# Reshaping a nanobody against a CGNR zinc finger protein

The target was a zinc finger CGNR domain-containing protein from Pseudomonadota: MKTNTLDDLALVGDNDALNMINTVVKIDGNLIDRWSSTEQLIYWLNKVAGIIVPDDLHSSSALLEKAKELREITRVLIQQKKEGHSLDIEPLNAFLHKASRWLNLEYDANQSLIVTHHYAKHSPEQVLAPLAEATAKLIAQEDFSLVKHCEHKDCVLWFYDKTKAHKRRWCSMKVCGNRHKVMKFRKKQATL

The starting binder was a 125-residue nanobody: DVQLVESGGGSVQAGGSLRLSCAASGKTSSIKLMGWFRQAPGKEREGVAAGYRYSVFTYYADSVKGRFTVSLDNAENTVYLQMNSLKPEDTALYYCAASSSYPYDPLDPSKLNYWGQGTQVTVSS

In silico complex, binder last:
């Protein structure tokens, strides 16, 4: 998979927590994890989540393990809320409780005052805190009728439907709309 | 504590089907993941299939994809394994296992907290 294709699919969730769980994709019946190494995770954190990982954590297997753990916590919470089950919130709270953050009053490039959030980054959980917070905000504050699973049977991606009609069915028409048509044709031609 | 009890094992001819079940009892509210693991004579225990409770995601070893289906009944605290198109190499002692956490690799035996005693599956040629 090329870097451009990875970047294109990385944002189909239209939400930071959904983009995180979408780092696992299903291709030809196989789950593929884009966080295949700590290096690949750090690339994703930087390019998609806007998180710069301190150098002392670049070789950390604990960072990768905690990131994958948070991703599964988030996936389960989304599914529980979508199906109306009781929410298992304590694993997420364990991540949130380790966050250490503060606010700054700063000038932006246009000389306007803004409030910025800063995070301590001394541990894997602290590096991941913005994602844990994004999960909490999605679960508590967003309209969950707009949190949708892609309707393609072989797709595992989720998205927040920001369209005016709220009738979006696919994570991407170019990707999953076309996969449905191609797979249907291939199944007619193949013995599986 | 959590107790896991497997049932449904037995002998079957190659190409046949079996359905395993595993009921959890005790502190079942602590269970986040349930799954099936197996150990053939002279081999290490390996993950077969697993799922997180309240999630549609299921995970399979490559050797069983398309033939085995794991499912969870959260109300009954029970995990099932439907095994179709069985092969002699599927012969093993099958264990039910569970975790009280969200392991990043649900098929890694070292990440599971609770284990059943196992049920034998024998597939003859």
């Amino acid at each position: 998979m090329k870097t451009n294709t990875l970047d294109d699919l990385a944002l189909v969730g239209d939400n930071d927590a959904l983009n995180m769980i979408n780092t696992v994709v299903k291709i030809d019946g196989n789950l593929i994890d884009r966080w295949s190494s700590t290096e690949q995770l750090i690339y994703w954190l930087n390019k998609v989540a806007g998180i710069i990982v301190p150098d002392d954590l670049h070789s950390s297997s604990a960072l990768l393990e905690k990131a994958k753990e948070l991703r599964e916590i988030t996936r389960v919470l989304i599914q529980q809320k979508k199906e109306g089950h009781s929410l298992d919130i304590e694993p997420l709270n364990a991540f949130l409780h380790k966050a250490s953050r503060w606010l700054n009053l700063e000038y932006d490039a246009n000389q306007s005052l803004i409030v910025t959030h800063h995070y301590a980054k001394h541990s894997p959980e602290q590096v991941l805190a913005p994602l844990a917070e994004a999960t909490a905000k999605l679960i508590a504050q967003e309209d969950f009728s707009l949190v949708k699973h892609c309707e393609h049977k072989d797709c595992v991606l989720w998205f927040y439907d920001k369209t005016k009609a709220h009738k979006r069915r696919w994570c991407s028409m170019k990707v999953c709309g076309n996969r449905h048509k191609v797979m249907k044709f291939r199944k007619k031609q193949a013995t599986l | 504590d959590v107790q896991l009890v497997e049932s449904g094992g037995g002998s079957v001819q190659a190409g046949g089907s079996l359905r395993l079940s595993c009921a959890a009892s005790g502190k079942t509210s602590s269970i986040k993941l349930m799954g099936w693991f197996r150990q053939a004579p002279g081999k290490e225990r390996e993950g077969v299939a697993a799922g997180y409770r309240y999630s549609v995601f299921t995970y399979y070893a490559d050797s069983v994809k398309g033939r085995f289906t794991v499912s969870l009944d959260n109300a009954e605290n029970t995990v099932y394994l439907q095994m179709n198109s069985l092969k002699p190499e599927d012969t093993a002692l099958y264990y039910c296992a569970a975790s009280s956490s969200y392991p990043y690799d649900p098929l890694d035996p070292s990440k599971l907290n609770y284990w059943g005693q196992g049920t034998q599956v024998t597939v003859s040629s």

The site lay mostly on the target's helices, in a stretch running from Glu65 to Gln80 and at Pro91, with loops contributing His85, Asp88 and Val156. The nanobody met it with Lys32 from CDR1, with Tyr52, Tyr54 and Phe57 from CDR2, and with Tyr102 and Tyr104 from CDR3. Numbering is sequential along each chain and follows no antibody scheme.

Every structure and binding outcome here was predicted, and none was measured. Each variant was built on the current lead, the best design up to that point.

## Ser55Lys

The first substitution put lysine in place of Ser55 in CDR2, which only grazed the target's Val76 and Gln79. By prediction, this binder should bind less avidly than the starting design. It could not be placed reliably on the target, so the cause was unclear, though a long, charged side chain may have been hard to accommodate.

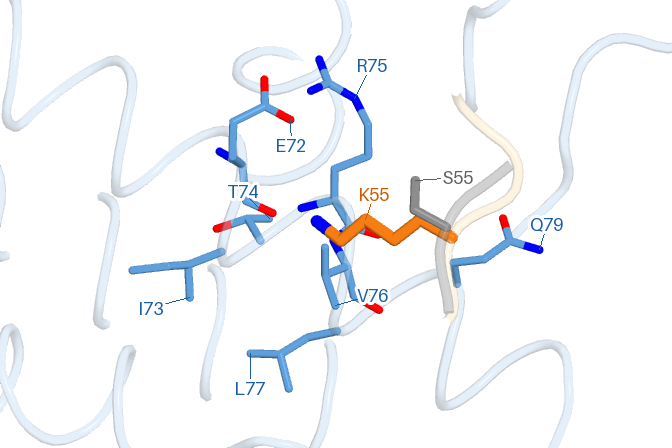
Ser55Lys overlaid on the earlier pose near Val76 and Gln79, with the old side chain gray, the new one orange and target residues blue. Each close-up shows one of several predicted models, with close polar atoms joined by dashes; only those that persist from model to model count as bonds in the text.

## Tyr59Phe

Tyr59Phe removed the hydroxyl from a CDR2 residue that lightly brushed the target's Leu31 and Glu72. With this substitution, the predicted complex was weaker, and the starting design stayed in front. No dependable structure emerged, but the hydroxyl may have offered a useful polar partner to Glu72.

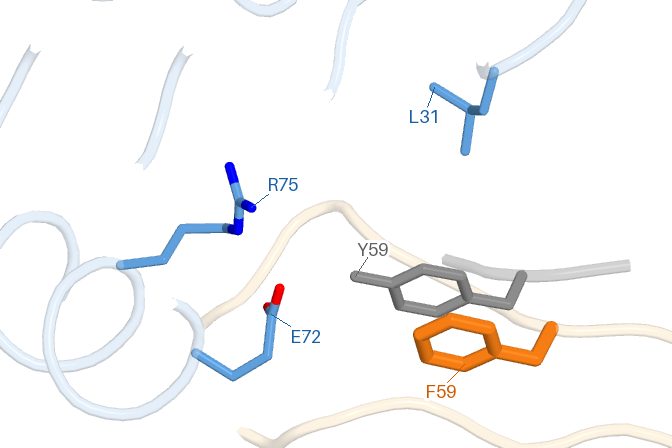
Tyr59Phe beside the target's Leu31, Glu72 and Arg75.

## Tyr52Phe/Phe57Val

Two CDR2 residues changed together: Tyr52, which rested against the target's Glu72, and Phe57, which lay against Arg75 and Val156. For the Tyr52Phe/Phe57Val variant, predicted binding improved, and it became the current lead.

Phe52 kept the Glu72 contact, while Val57 held on to Arg75 and lost Val156. Those contacts did not explain the gain, and neither substitution could be credited alone.

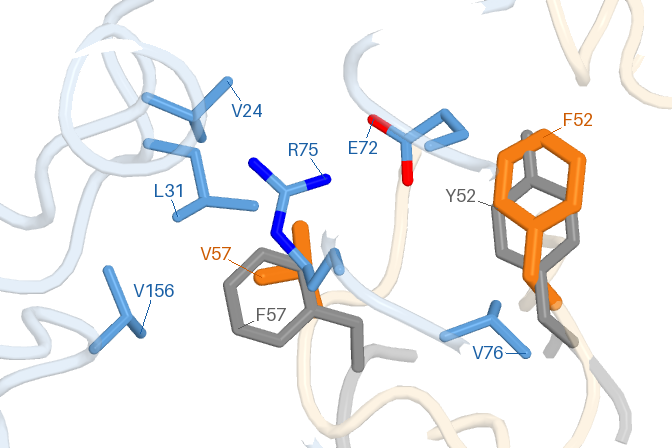
Tyr52Phe/Phe57Val with the target's Glu72, Arg75 and Val156.

## Tyr102Thr

Threonine replaced Tyr102 in CDR3. In the current lead, this tyrosine nestled against the target's Glu72, Ile73, Val76 and Pro91 and hydrogen-bonded to Asp88. Following the substitution, computed binding was sharply reduced, and the variant was dropped. Its placement was uncertain, but threonine was probably too short to cover the largely nonpolar patch under the ring.

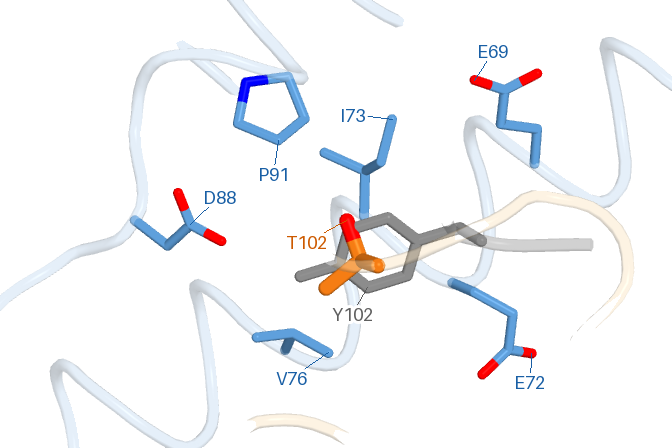
Tyr102Thr among the target's Ile73, Val76, Asp88 and Pro91.

## Val57Gln

Val57Gln put a polar amide where the binder's valine leaned on the target's Arg75. This binder was expected to bind less avidly than the current lead, so valine stayed. Glutamine still touched Arg75, which suggested that the kind of contact mattered: a hydrocarbon side chain may better suit arginine's aliphatic stem and the nearby target valines.

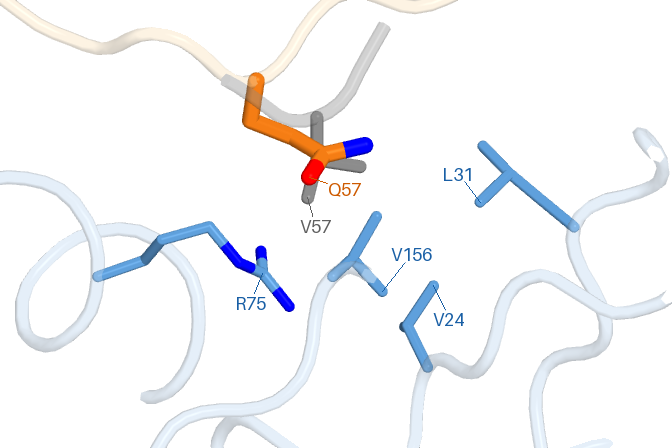
Val57Gln near the target's Val24, Arg75 and Val156.

## Tyr102Met

Tyr102Met offered a flexible, hydrophobic side chain in place of the ring covering the target's Ile73, Val76 and Pro91. When it was introduced, the modelled complex was much weaker, and tyrosine was kept. There was no trustworthy pose to inspect, but hydrophobicity alone apparently could not replace a flat, rigid ring.

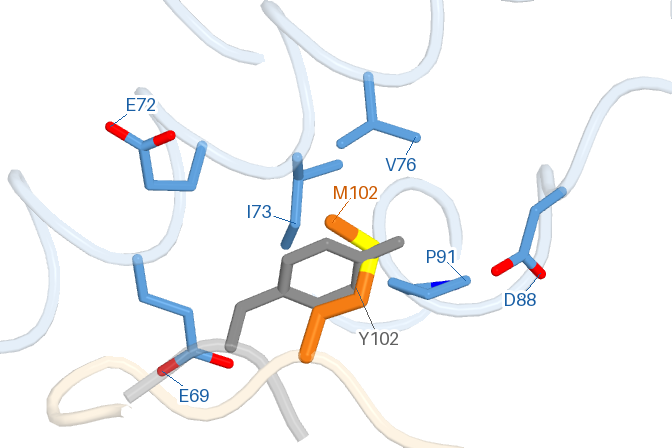
Tyr102Met facing the target's Ile73, Val76 and Pro91.

## Tyr104Arg

Arginine replaced Tyr104, a CDR3 residue that lay against the target's Glu65. Predicted binding deteriorated badly, and the current lead stood. The variant had no well-defined position on the target. Although Glu65 and Glu69 might seem to invite a positive charge, the long side chain may have fitted poorly or been repelled by the target's Lys68.

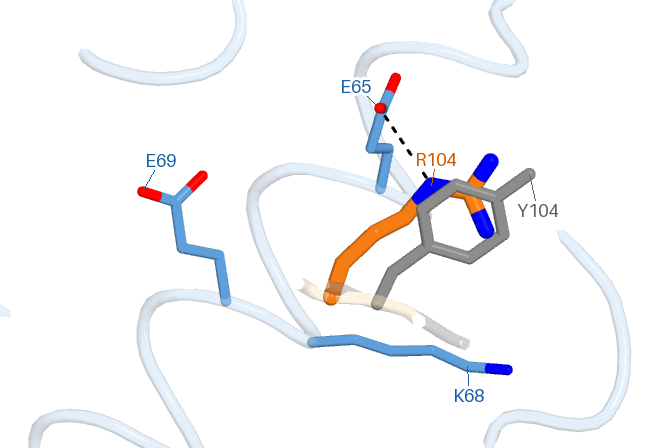
Tyr104Arg alongside the target's Glu65, Lys68 and Glu69.

## Tyr104Trp

Tyr104Trp enlarged the same ring next to the target's Glu65. Following this substitution, computed binding was reduced, and it was not carried forward. Tryptophan reached both Glu65 and Lys68, so touching more of the target did not help. Extra bulk may have been a burden on this charged stretch of helix.

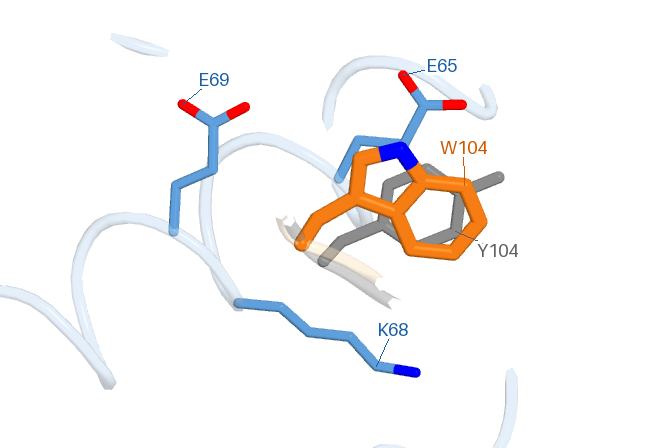
Tyr104Trp with the target's Glu65, Lys68 and Glu69.

## Tyr102Asn

Asparagine took the place of Tyr102, which combined nonpolar contacts with a hydrogen bond to the target's Asp88. The resulting binder was predicted to bind far less avidly than the current lead and was set aside. No reliable pose was found. Asparagine can form hydrogen bonds, but it was probably too short and polar to stand in for the ring.

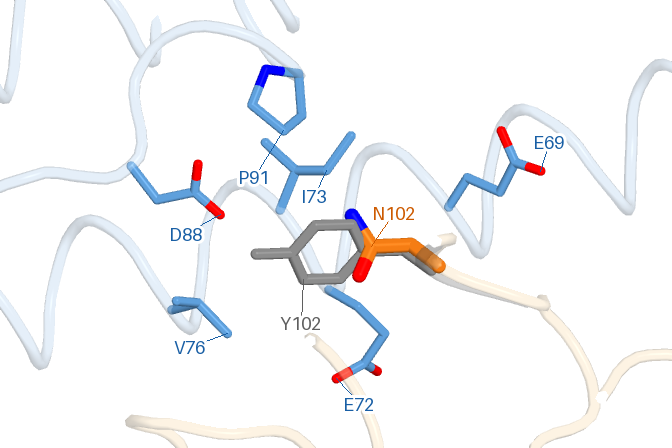
Tyr102Asn superimposed on the earlier pose, near the target's Ile73, Val76 and Asp88.

## Tyr59Glu/Tyr102Glu

This variant turned two binder tyrosines into glutamates. In the current lead, Tyr59 hydrogen-bonded to the target's Glu72, while Tyr102 spanned the patch between Glu72 and Asp88. With both substitutions, the predicted complex was far weaker, and neither was kept.

The binding geometry was unresolved. Negative charges beside acidic target residues were a plausible cause, as was the loss of the rings, but the two positions' effects could not be separated.

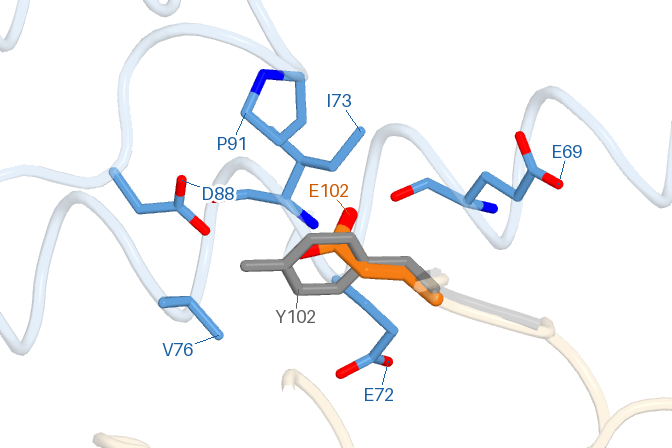
Tyr102Glu, from the double variant laid over the earlier pose, near the target's Glu69, Glu72 and Asp88.

## Lys32Arg

Lys32Arg changed the CDR1 residue that formed a salt bridge with the target's Asp88. Modelled binding improved, making this variant the current lead. Arg32 preserved the salt bridge and also settled against Pro91. Its broad, flat guanidinium group probably let it pair with the charge while covering neighboring surface.

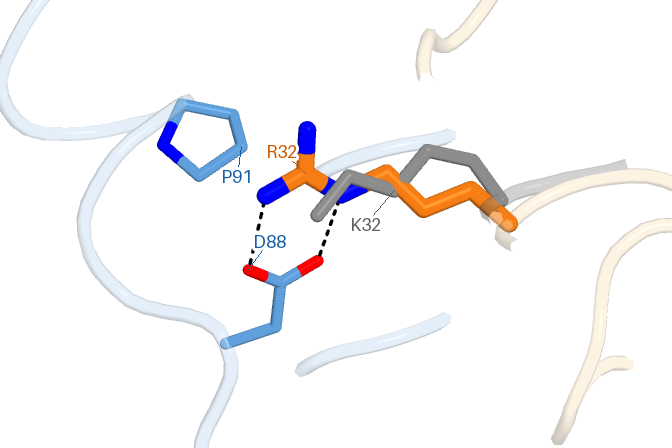
Lys32Arg beside the target's Asp88 and Pro91.

## Val57Leu

Val57Leu added a carbon to the binder side chain resting on the target's Arg75. Following the substitution, predicted binding was enhanced, and Leu57 joined Arg32 and Phe52 in the current lead.

Leucine kept Arg75 and reached the target's Val24 and Val156. It seemed to supply the length that valine lacked without the polarity of glutamine.

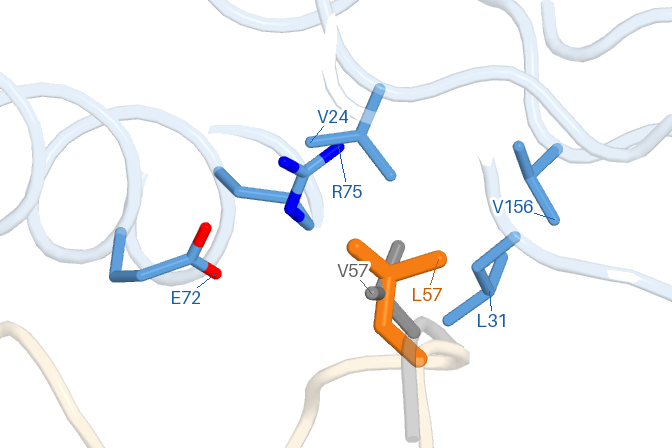
Val57Leu among the target's Val24, Arg75 and Val156.

## Tyr102Arg

Tyr102Arg placed a positive charge where the tyrosine touched the target's acidic Glu72 and Asp88, as well as Ile73, Val76 and Pro91. This binder was expected to bind much less avidly than the current lead and was discarded. It could not be positioned with confidence. Any attraction to the acidic rim apparently failed to make up for losing the ring over the nonpolar center.

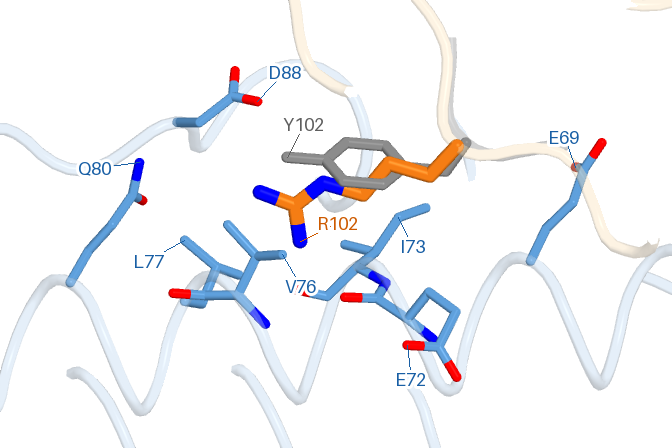
Tyr102Arg overlaid on the earlier pose, with the target's Glu72, Ile73, Val76 and Asp88.

## Tyr104Gly

Tyr104Gly removed a side chain that, in the current lead, lay against the target's Glu65 and Lys68. When it was introduced, the computed complex was tighter, and the variant took over as the current lead.

Gly104 hydrogen-bonded to Glu65 through its backbone. Glycine's small size and flexibility may have let CDR3 approach the helix more comfortably, which would also fit the poorer predictions for arginine and tryptophan.

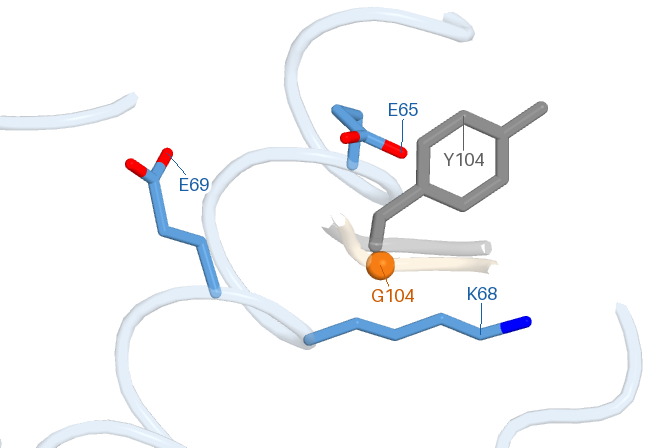
Tyr104Gly next to the target's Glu65, Lys68 and Glu69.

## Tyr102Phe

Tyr102Phe retained the binder's ring but removed the hydroxyl that bonded to the target's Asp88. Predicted binding persisted about unchanged, and the current lead kept its tyrosine.

Phe102 lost the hydrogen bond, maintained contact with Glu72, Ile73, Val76 and Pro91, and also touched Glu69. Set beside the nonaromatic replacements, this pointed to the ring as the important feature.

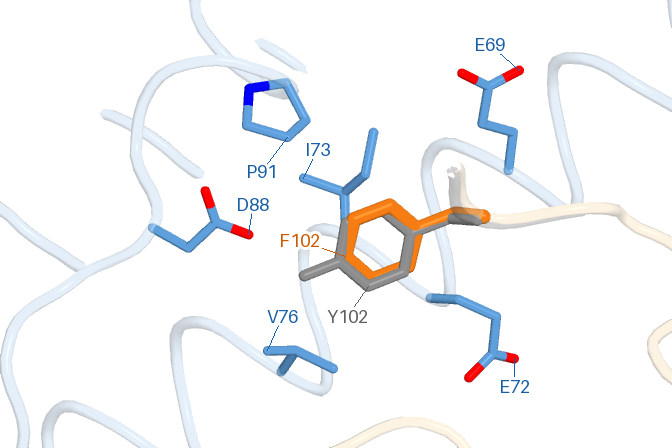
Tyr102Phe amid the target's Glu69, Glu72, Ile73, Val76 and Pro91.

## Phe52Tyr

Phe52Tyr restored the original residue where the binder's ring rested on the target's Glu72. Following this reversal, modelled binding was essentially unaltered, so Phe52 remained.

Tyrosine made the same contact, and its hydroxyl seemed to matter little. That hinted that Phe57Val drove the earlier paired gain, although the design had changed in the meantime.

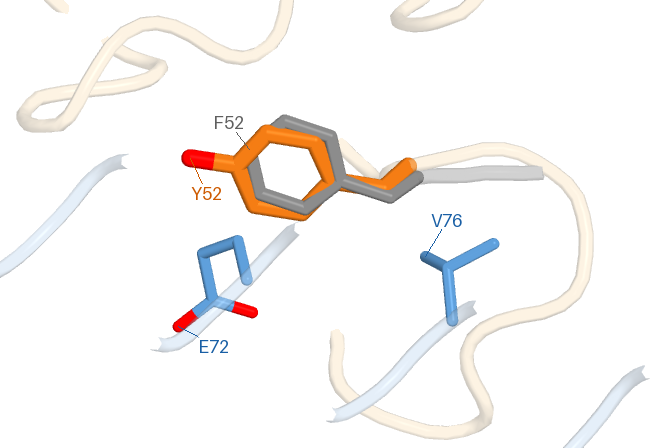
Phe52Tyr near the target's Glu72 and Val76.

## Lys32Arg/Tyr52Phe/Phe57Leu/Tyr104Gly

The best design overall carried these four substitutions: DVQLVESGGGSVQAGGSLRLSCAASGKTSSIRLMGWFRQAPGKEREGVAAGFRYSVLTYYADSVKGRFTVSLDNAENTVYLQMNSLKPEDTALYYCAASSSYPGDPLDPSKLNYWGQGTQVTVSS

It was predicted to bind far better than the starting nanobody, and its interface was modelled with confidence.

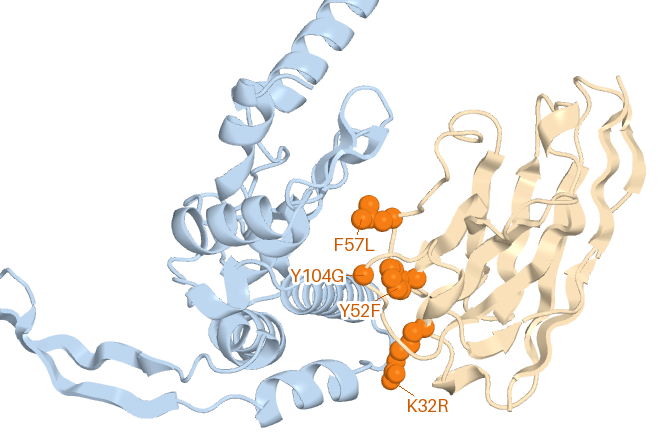
The whole final complex, with the target pale blue, the binder pale orange and the side chains that differ from the start as orange spheres.

## What this target wants from a binder

Above all, the predictions favored an aromatic ring at binder position 102, over the target's Ile73, Val76 and Pro91. Tyrosine and phenylalanine served about equally. Nearby, they preferred arginine to lysine at position 32, where it paired with Asp88 and touched Pro91.

In CDR2, they favored leucine at 57 to reach the target's Val24, Arg75 and Val156, and tyrosine at 59 to hydrogen-bond with Glu72. Either phenylalanine or tyrosine suited position 52. The binder's Tyr54 lay against Gln80 and His85 but was never varied. At CDR3 position 104, glycine did best, meeting the target's Glu65 with its backbone.

The predictions argued against nonaromatic residues at 102, arginine or tryptophan at 104, glutamine at 57, phenylalanine at 59 and lysine at 55. Despite the site's many acidic residues, every newly added positive charge lowered predicted binding, and arginine helped only where a salt bridge already existed.